Designing an antibody Fv against S-adenosylmethionine decarboxylase proenzyme

How does a binder grip a surface that mixes charged and oily groups? On this site of the S-adenosylmethionine decarboxylase proenzyme from Alteromonadaceae, a glutamate-rich helix lies beside a strand bearing leucine and isoleucine. Covering such a surface displaces water, and polar groups that lose water need new partners. All structures and binding outcomes here are computational estimates, and none has been measured.

Target: MRLVSQQASVKGKHLLINLYEAKHLTSCTYIEEQLERVVRLCGATLLDINIHSFGENQGVTGVAMLAESHISIHTWPENGFAAIDVFMCGDCDPENAVAPLEAAFEAKRIEVTCIHRGTVGNSEKALK

Starting design: VH: DVQLQESGPSLVKPSQTLSLTCSVTGDARIINSLSWIRKFPGNRLEYMGYVLGRRKKYYNPSLKSRISITRDTSKNQYYLDLNSVTTEDTATYYCANYGLEYWGQGTLVTVSA VL: DIVLTQSPATLSVTPGNSVSLSCRASQSVNEDLHWYQQKSHESPRLLIKYADTLMSGIPSRFRGRGRGTRFRLSINSVETEDFGMYFCQQSNEYPWTFGGGTKLEIK

Predicted complex (target, then binder):
């Protein structure tokens, strides 16, 4: 009996976003605002958000907790660099975060890697 | 295209609780945040507090024992309760989103015997 | 609490001239300083966020600058629609606070 390959059940989509030559990397309030906006644009539900500053003119680290998973951020203003991950399951559109984050931090270069979480193996030809 | 509108009583007696509603309408995006701001006679503005997401709240310490900001997720409504009011709470009350980009029209609340 | 001192309290100007409004913070707020306009019987309108970022739909004659404790809002070639109150607001430290305002009026 042949096995029918179908799109694997995907429990989540995880975007890893690198922002280079970015600005606005030291303000907790600004970052909270941008993450709140991104959550709305992705169709997710914000449960809580905490941003920690490492000091005046220093970087921040933060997590937005979502009903659908999370967004995290860590910034290095000394390098103009921000690492952001957007992890969402359900009927959210995490790719809607990419353009707003690039614009909000005025990044000159952005790299995005998408990883599907909960996919069984790397072959659509087999069911276990 | 989000619209915010405050509603509630325009007159409240001293020692009572001031209760206001902010209704969110317009194109259907889920609103995850709301702020309350008030403007006293004489053009002084005071940031009262916000809710952000389901759990994160901030209240101005000057109001902390008296203020409560809540939401009804099913109605796209947010609420302000300010307990034990005095005539010094007479102000125009505004709701706005967290980033203060969108504001309601404001509602004047007078606290008088 | 961070005190924001706006000066002058009132500024009279003939349309077509340029003005600069000042906001001074009692301690550094980095770039976390925002500007609002409020006309009679209207809600505040956000003009500039984070010292120098002009909001969509705001005329380019408005410009913000500053960092730390000293900030300015410039209006190049004031138009009759620009008269009203202007407020600065900081979001660097809780509680968030507003300045006392500058009234821009016709000379």
């Amino acid at each position: 009996m042949r096995l029918v390959s179908q799109q694997a059940s995907v429990k989540g989509k995880h975007l890893l976003i690198n922002l280079y030559e970015a600005k606005h990397l030291t303000s907790c309030t600004y970052i909270e605002e941008q993450l709140e906006r991104v959550v709305r644009l992705c169709g997710a539900t914000l449960l809580d958000i905490n941003i920690h500053s490492f000091g005046e003119n220093q970087g921040v680290t933060g997590v937005a907790m979502l009903a659908e998973s999370h967004i995290s951020i860590h910034t290095w203003p000394e390098n103009g660099f921000a690492a952001i991950d957007v992890f969402m399951c359900g009927d959210c559109d995490p790719e809607n975060a990419v353009a707003p984050l690039e614009a909000a931090f005025e990044a000159k270069r952005i790299e995005v890697t998408c990883i599907h979480r909960g996919t069984v193996g790397n072959s659509e030809k087999a069911l276990k | 295209d989000v619209q915010l509108q405050e509603s509630g009583p325009s007159l409240v007696k001293p020692s009572q609780t001031l209760s206001l509603t902010c209704s969110v309408t317009g194109d259907a995006r889920i609103i995850n945040s709301l702020s309350w701001i008030r403007k006293f006679p004489g053009n002084r503005l005071e940031y009262m507090g916000y809710v952000l997401g389901r759990r994160k709240k901030y209240y101005n310490p000057s109001l902390k024992s008296r203020i409560s900001i809540t939401r009804d997720t099913s109605k796209n409504q947010y609420y302000l309760d300010l307990n034990s009011v005095t005539t010094e709470d007479t102000a125009t009350y505004y709701c706005a989103n967290y980033g203060l980009e969108y504001w309601g029209q404001g509602t004047l609340v007078t606290v008088s015997a | 609490d961070i005190v924001l001192t706006q000066s002058p309290a009132t500024l009279s100007v003939t349309p077509g001239n340029s003005v600069s409004l000042s906001c001074r913070a009692s301690q550094s707020v980095n770039e976390d300083l925002h500007w609002y306009q409020q006309k009679s019987h209207e809600s505040p309108r956000l003009l500039i966020k984070y010292a120098d970022t002009l909001m969509s739909g705001i005329p380019s004659r408005f410009r913000g600058r500053g960092r730390g404790t000293r900030f300015r809002l410039s209006i190049n070639s004031v138009e009759t629609e620009d008269f009203g109150m202007y407020f600065c607001q900081q979001s660097n430290e809780y509680p968030w606070t507003f300045g006392g305002g500058t009234k821009l009026e016709i000379k």

Binder residues are marked VH (heavy chain) or VL (light chain), and unmarked residues belong to the target. Numbering runs sequentially along each chain, without an antibody numbering scheme. Each trial is compared with the working design, the best so far.

1. VH L34 and VL N92 have no steady target contact, and VL Y94 only grazes E32. Is binding better after VH L34V + VL N92K + VL Y94D, or not? Prediction: not better; about the same. VL K92 forms a salt bridge with E56, while the other new residues find no steady partner. An exposed charge pair may gain little over being in water. The swaps are dropped.

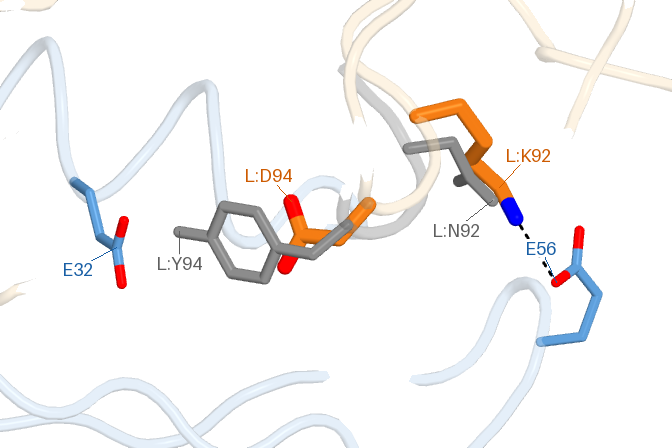
VL N92K + VL Y94D near E32 and E56, with old side chains in gray, new ones in orange and target residues in blue. Here and below, any dashes link polar atoms that lie close in one sampled model; the text counts only contacts that most of the models share.

2. VH I30, in CDR-H1, brushes R40. VL Y50, in CDR-L2, rests on Y30 and hydrogen-bonds to its backbone and to E33. Does binding survive VH I30V + VL Y50I intact? Prediction: yes, and it improves greatly. VH V30 packs against R40 and G43, and VL I50 against H24 and Y30. Nearby, VL K49 settles on Y30, while VL T53 and VL S91 gain hydrogen bonds to H24 and T29, respectively. Smaller side chains may let the surfaces fit more closely, though neither swap can be credited alone. Both enter the working design.

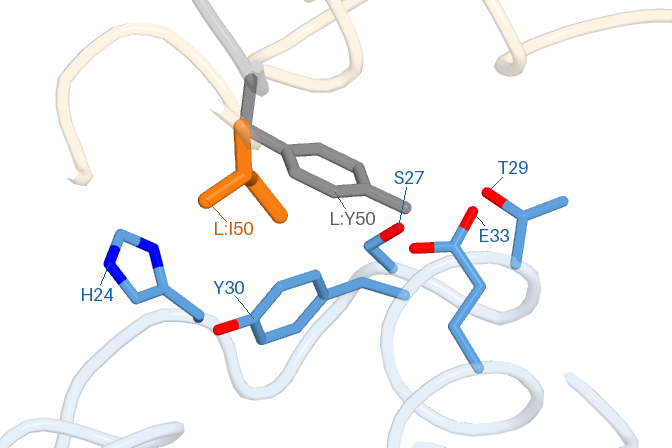
VL Y50I with H24, S27, T29, Y30 and E33.

3. VH S33 lightly touches E36. VH Y98, in CDR-H3, lies against E32 and E33 and hydrogen-bonds to E32. How is the thermodynamic favourability of binding affected by VH S33G + VH Y98L? Prediction: it goes down. VH G33 still skims E36, VH L98 packs on E33 and E36, and VH L52 picks up contact with E32. Leucine may cover this helix less well than a flat ring, but the glycine could also loosen its loop. Neither swap is kept.

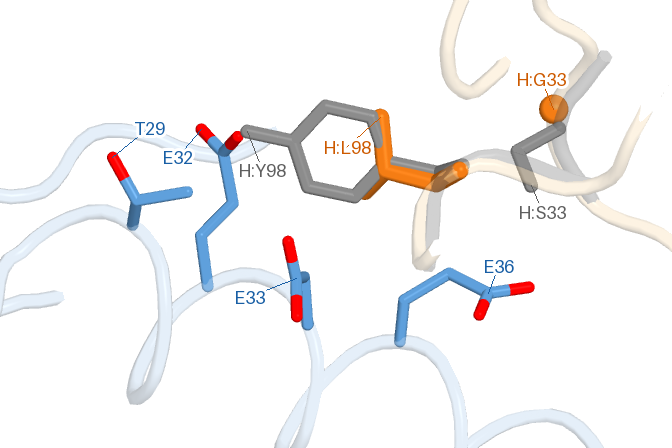
VH Y98L + VH S33G with T29, E32, E33 and E36.

4. Now consider only the hydroxyl of VH Y98, the residue that hydrogen-bonds to E32. Does removing it with VH Y98F compromise binding? Prediction: it doesn't; it strengthens it. The ring still packs against E32 and E33, although the bond to E32 goes, as does one from VL S91 to T29. The ring probably does the useful work by covering the glutamates' carbon stems, and the hydroxyl may not repay the cost of leaving water. VH F98 joins the working design.

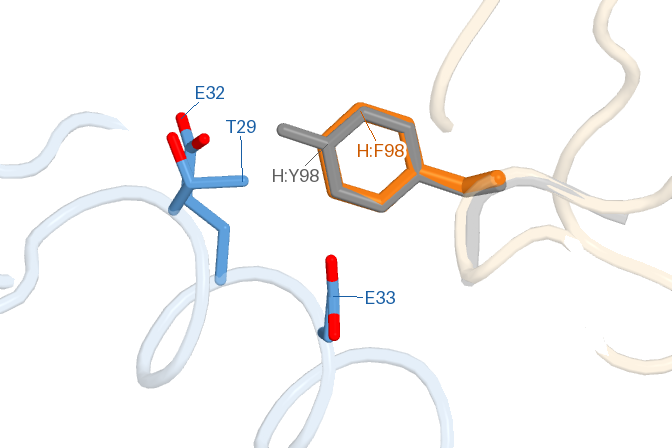
VH Y98F with T29, E32 and E33.

5. VH F98 now lies across E32 and E33. Is VH F98S bad news for binding? Prediction: yes, binding suffers badly. The model no longer places the binder reliably, so there are no new contacts to read. Serine offers a hydroxyl but little surface, which supports the idea that this position needs the ring's packing. Phenylalanine stays.

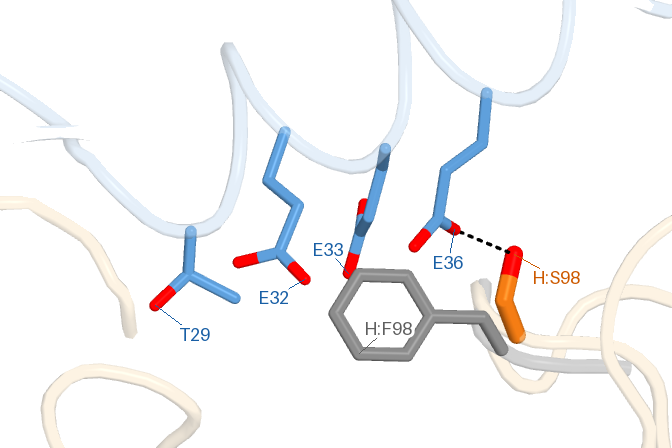
VH F98S with T29, E32, E33 and E36.

6. VH N32 touches E36 and L46 and hydrogen-bonds to the L46 backbone. VH R54, in CDR-H2, pairs backbone to backbone with L46 and L47 and packs on L47. VL D52 sits near the like charge of E106. Is binding better after VH N32Q + VH R54E + VL D52S? Prediction: better, yes. VH Q32 reaches the backbones of both A44 and L46 and packs on R40 and T45, and it and VH S33 make backbone hydrogen bonds to E36. VH E54 keeps the strand contacts despite its reversed charge, and VL S52 has no steady contact. Glutamine's longer reach and the relief of repulsion are both plausible causes. All three swaps carry forward.

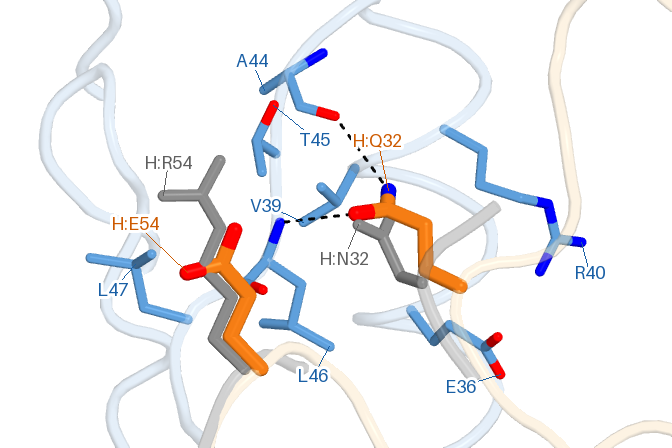
VH N32Q + VH R54E with E36, V39, R40 and the stretch from A44 to L47.

7. VH I31 makes only glancing contact with E36 and R40. Does binding survive VH I31D intact? Prediction: yes, essentially intact. The aspartate forms a salt bridge with R40 but also sits near the negative E36, and VH S33 loses its hydrogen bonds to E36. The gains and losses may cancel. The working design keeps isoleucine.

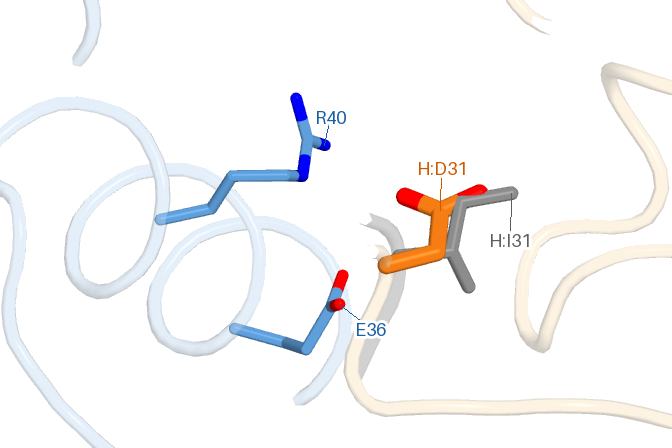
VH I31D with E36 and R40.

8. The same VH I31, at the fringe of E36 and R40, can take a ring instead. How does VH I31F affect the favourability of binding? Prediction: it is largely unaffected. Phenylalanine also just grazes those residues, and VH S33 loses its backbone bond to E36. With aliphatic, acidic and aromatic side chains faring alike, the position seems tolerant. The swap is set aside.

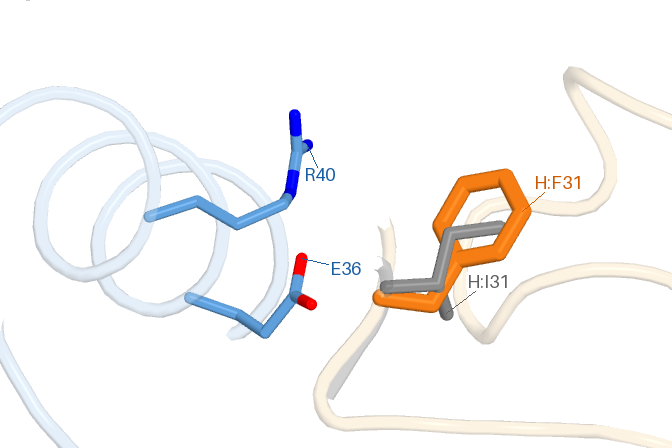
VH I31F with E36 and R40.

9. VH L52 nestles against E36, L46 and I49, VH G53 skims L46 and L47, and VH F98 covers E32 and E33. Does VH L52H + VH G53L + VH F98H compromise binding? Prediction: yes, severely. No dependable bound arrangement emerges. The histidines make two packing positions more polar, and leucine may crowd the strand pairing, but the blame cannot be divided. All three are discarded.

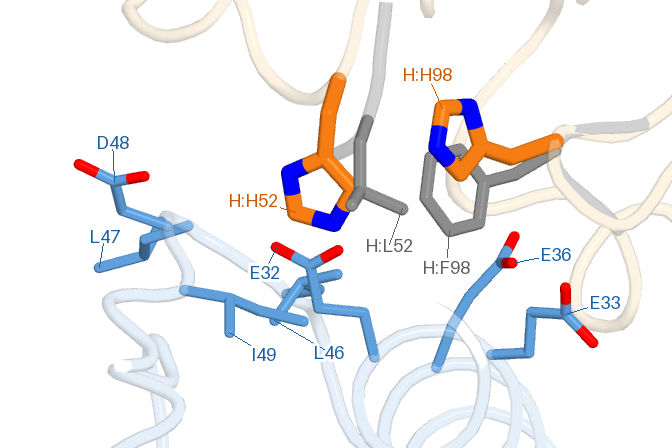
VH L52H + VH F98H, with the variant laid onto the earlier design's pose, beside E32, E33, E36 and L46 to I49.

10. VH F98 packs on E32 and E33, and VL I50 on H24 and Y30. Is VH F98L + VL I50V bad news for binding? Prediction: yes, binding suffers. Valine keeps both partners, but VH L98 holds only E33. VH L52 gains contact with E32 and VH Q32 with L46, while the backbone bonds from VH Q32 and VH S33 to E36 vanish. As in trial 3, leucine seems a poor substitute for the ring, though again it is not tested alone. The working design stands.

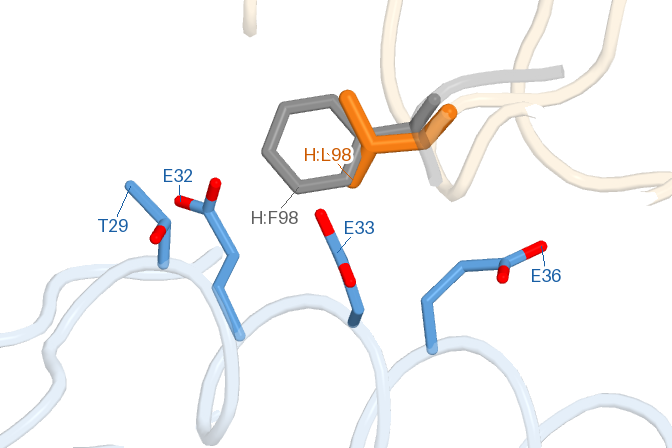
VH F98L with T29, E32, E33 and E36.

11. VH R29 rests on L41, and VL N30, in CDR-L1, brushes E56 and N57. Is binding better after VH R29S + VL N30G, or not? Prediction: not better; roughly unchanged. The serine only grazes R40, and the glycine has no steady contact. The original contacts probably contribute little. Neither swap is adopted.

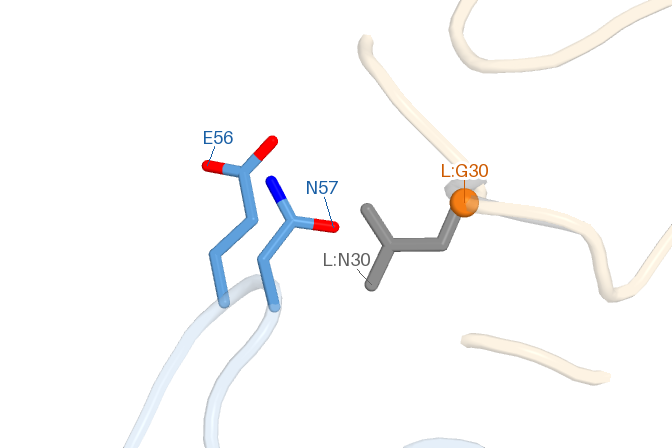
VL N30G with E56 and N57.

12. VH G99, next to the CDR-H3 phenylalanine, just touches E33. Does binding survive VH G99H intact? Prediction: no, it weakens sharply. The model finds no convincing way to seat the binder. There may be no room for a large side chain, or the loop may need a backbone shape that glycine adopts most easily. Glycine stays.

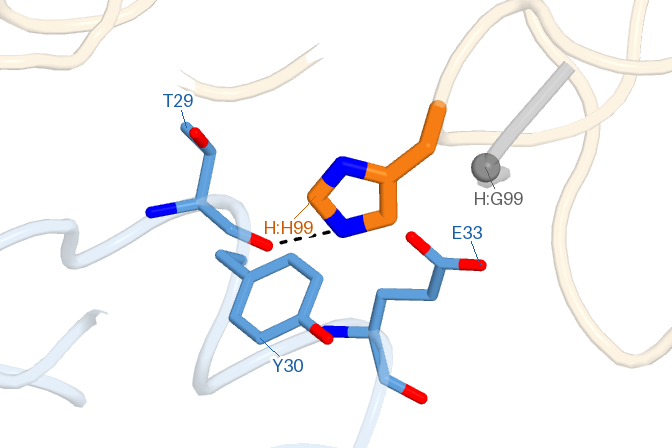
VH G99H with T29, Y30 and E33.

13. VH L52 packs on E36, L46 and I49, VH E54 pairs with the strand, and VL S91, in CDR-L3, holds T29 through both backbone and side chain. What happens to the favourability of binding with VH L52I + VH E54R + VL S91A? Prediction: it goes down. VH I52 only skims its neighbours, VL A91 lacks the side-chain hydrogen bond, and VH R54 preserves the strand pairing. VH S33 now packs on E36, but it and VH Q32 lose their backbone bonds there. Looser packing and the missing hydroxyl are likely causes, though a charge effect remains possible. The swaps are rejected.

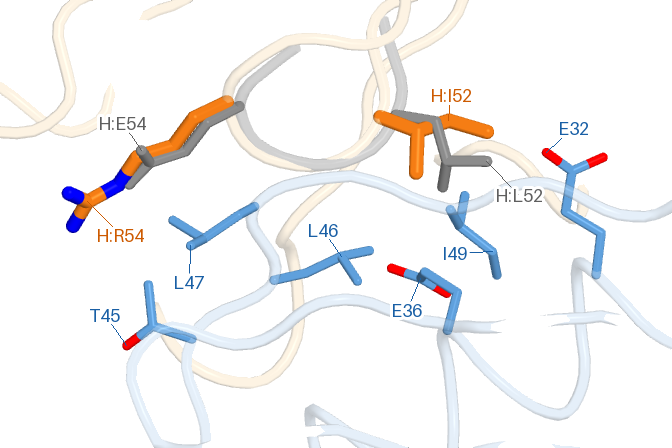
VH L52I + VH E54R with E32, E36, T45, L46, L47 and I49.

14. VH V30 now barely reaches R40, VH S33 hydrogen-bonds to E36, and VH F98 lies on E32 and E33. Does VH V30E + VH S33N + VH F98K compromise binding? Prediction: yes, and by a large margin. VH E30 forms a salt bridge with R40, VH K98 does so with E32 and E36, and VH N33 keeps a hydrogen bond to E36. Yet VH Q32 loses its bonds to E36, A44 and L46. Together, the charge pairs apparently cannot replace the ring's packing and that network. None of the swaps is kept.

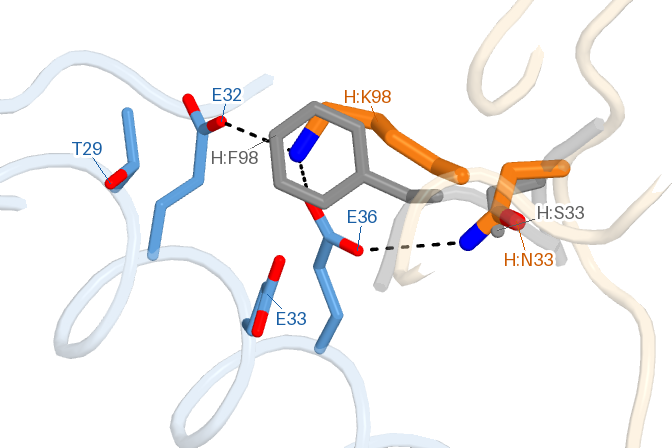
VH F98K + VH S33N with T29, E32, E33 and E36.

The best design overall comes from trial 6 and is predicted to bind far better than the start. It carries VH I30V + VH N32Q + VH R54E + VH Y98F + VL Y50I + VL D52S.

Final design: VH: DVQLQESGPSLVKPSQTLSLTCSVTGDARVIQSLSWIRKFPGNRLEYMGYVLGERKKYYNPSLKSRISITRDTSKNQYYLDLNSVTTEDTATYYCANFGLEYWGQGTLVTVSA VL: DIVLTQSPATLSVTPGNSVSLSCRASQSVNEDLHWYQQKSHESPRLLIKIASTLMSGIPSRFRGRGRGTRFRLSINSVETEDFGMYFCQQSNEYPWTFGGGTKLEIK

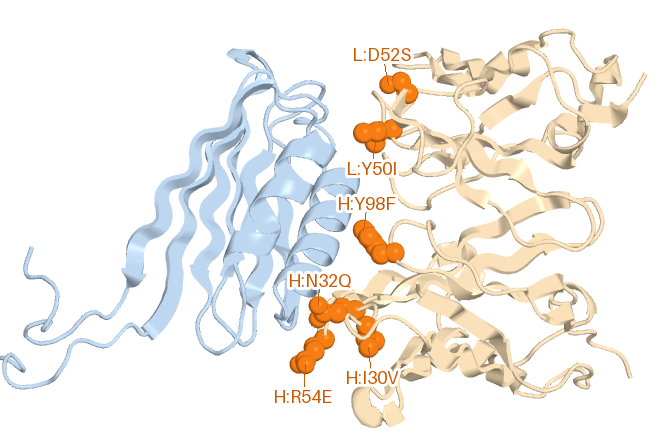
The whole final complex, with the target in pale blue, the binder in pale orange and side chains that differ from the start as orange spheres.

So what does this target want? On the acidic helix, the predictions favor phenylalanine at VH 98, packed over E32 and E33, with glycine beside it at VH 99. Single swaps support both choices. With less certainty, because the swaps came in groups, they favor leucine at VH 52 against L46 and I49, glutamine at VH 32 reaching the A44 and L46 backbones, and compact hydrophobic residues at VH 30 and VL 50.

The favored design also pairs the backbones of VH 54 and VH 55 with the target strand, holds T29 with VL S91 and VL W96, and keeps salt bridges from VH K56 to E32 and from VL K49 to E33. VH 31 appears free to vary. The predictions argue against losing the phenyl ring at VH 98, crowding VH 99, or giving up close packing for extra charge pairs: no trial that adds a salt bridge improves the computed binding.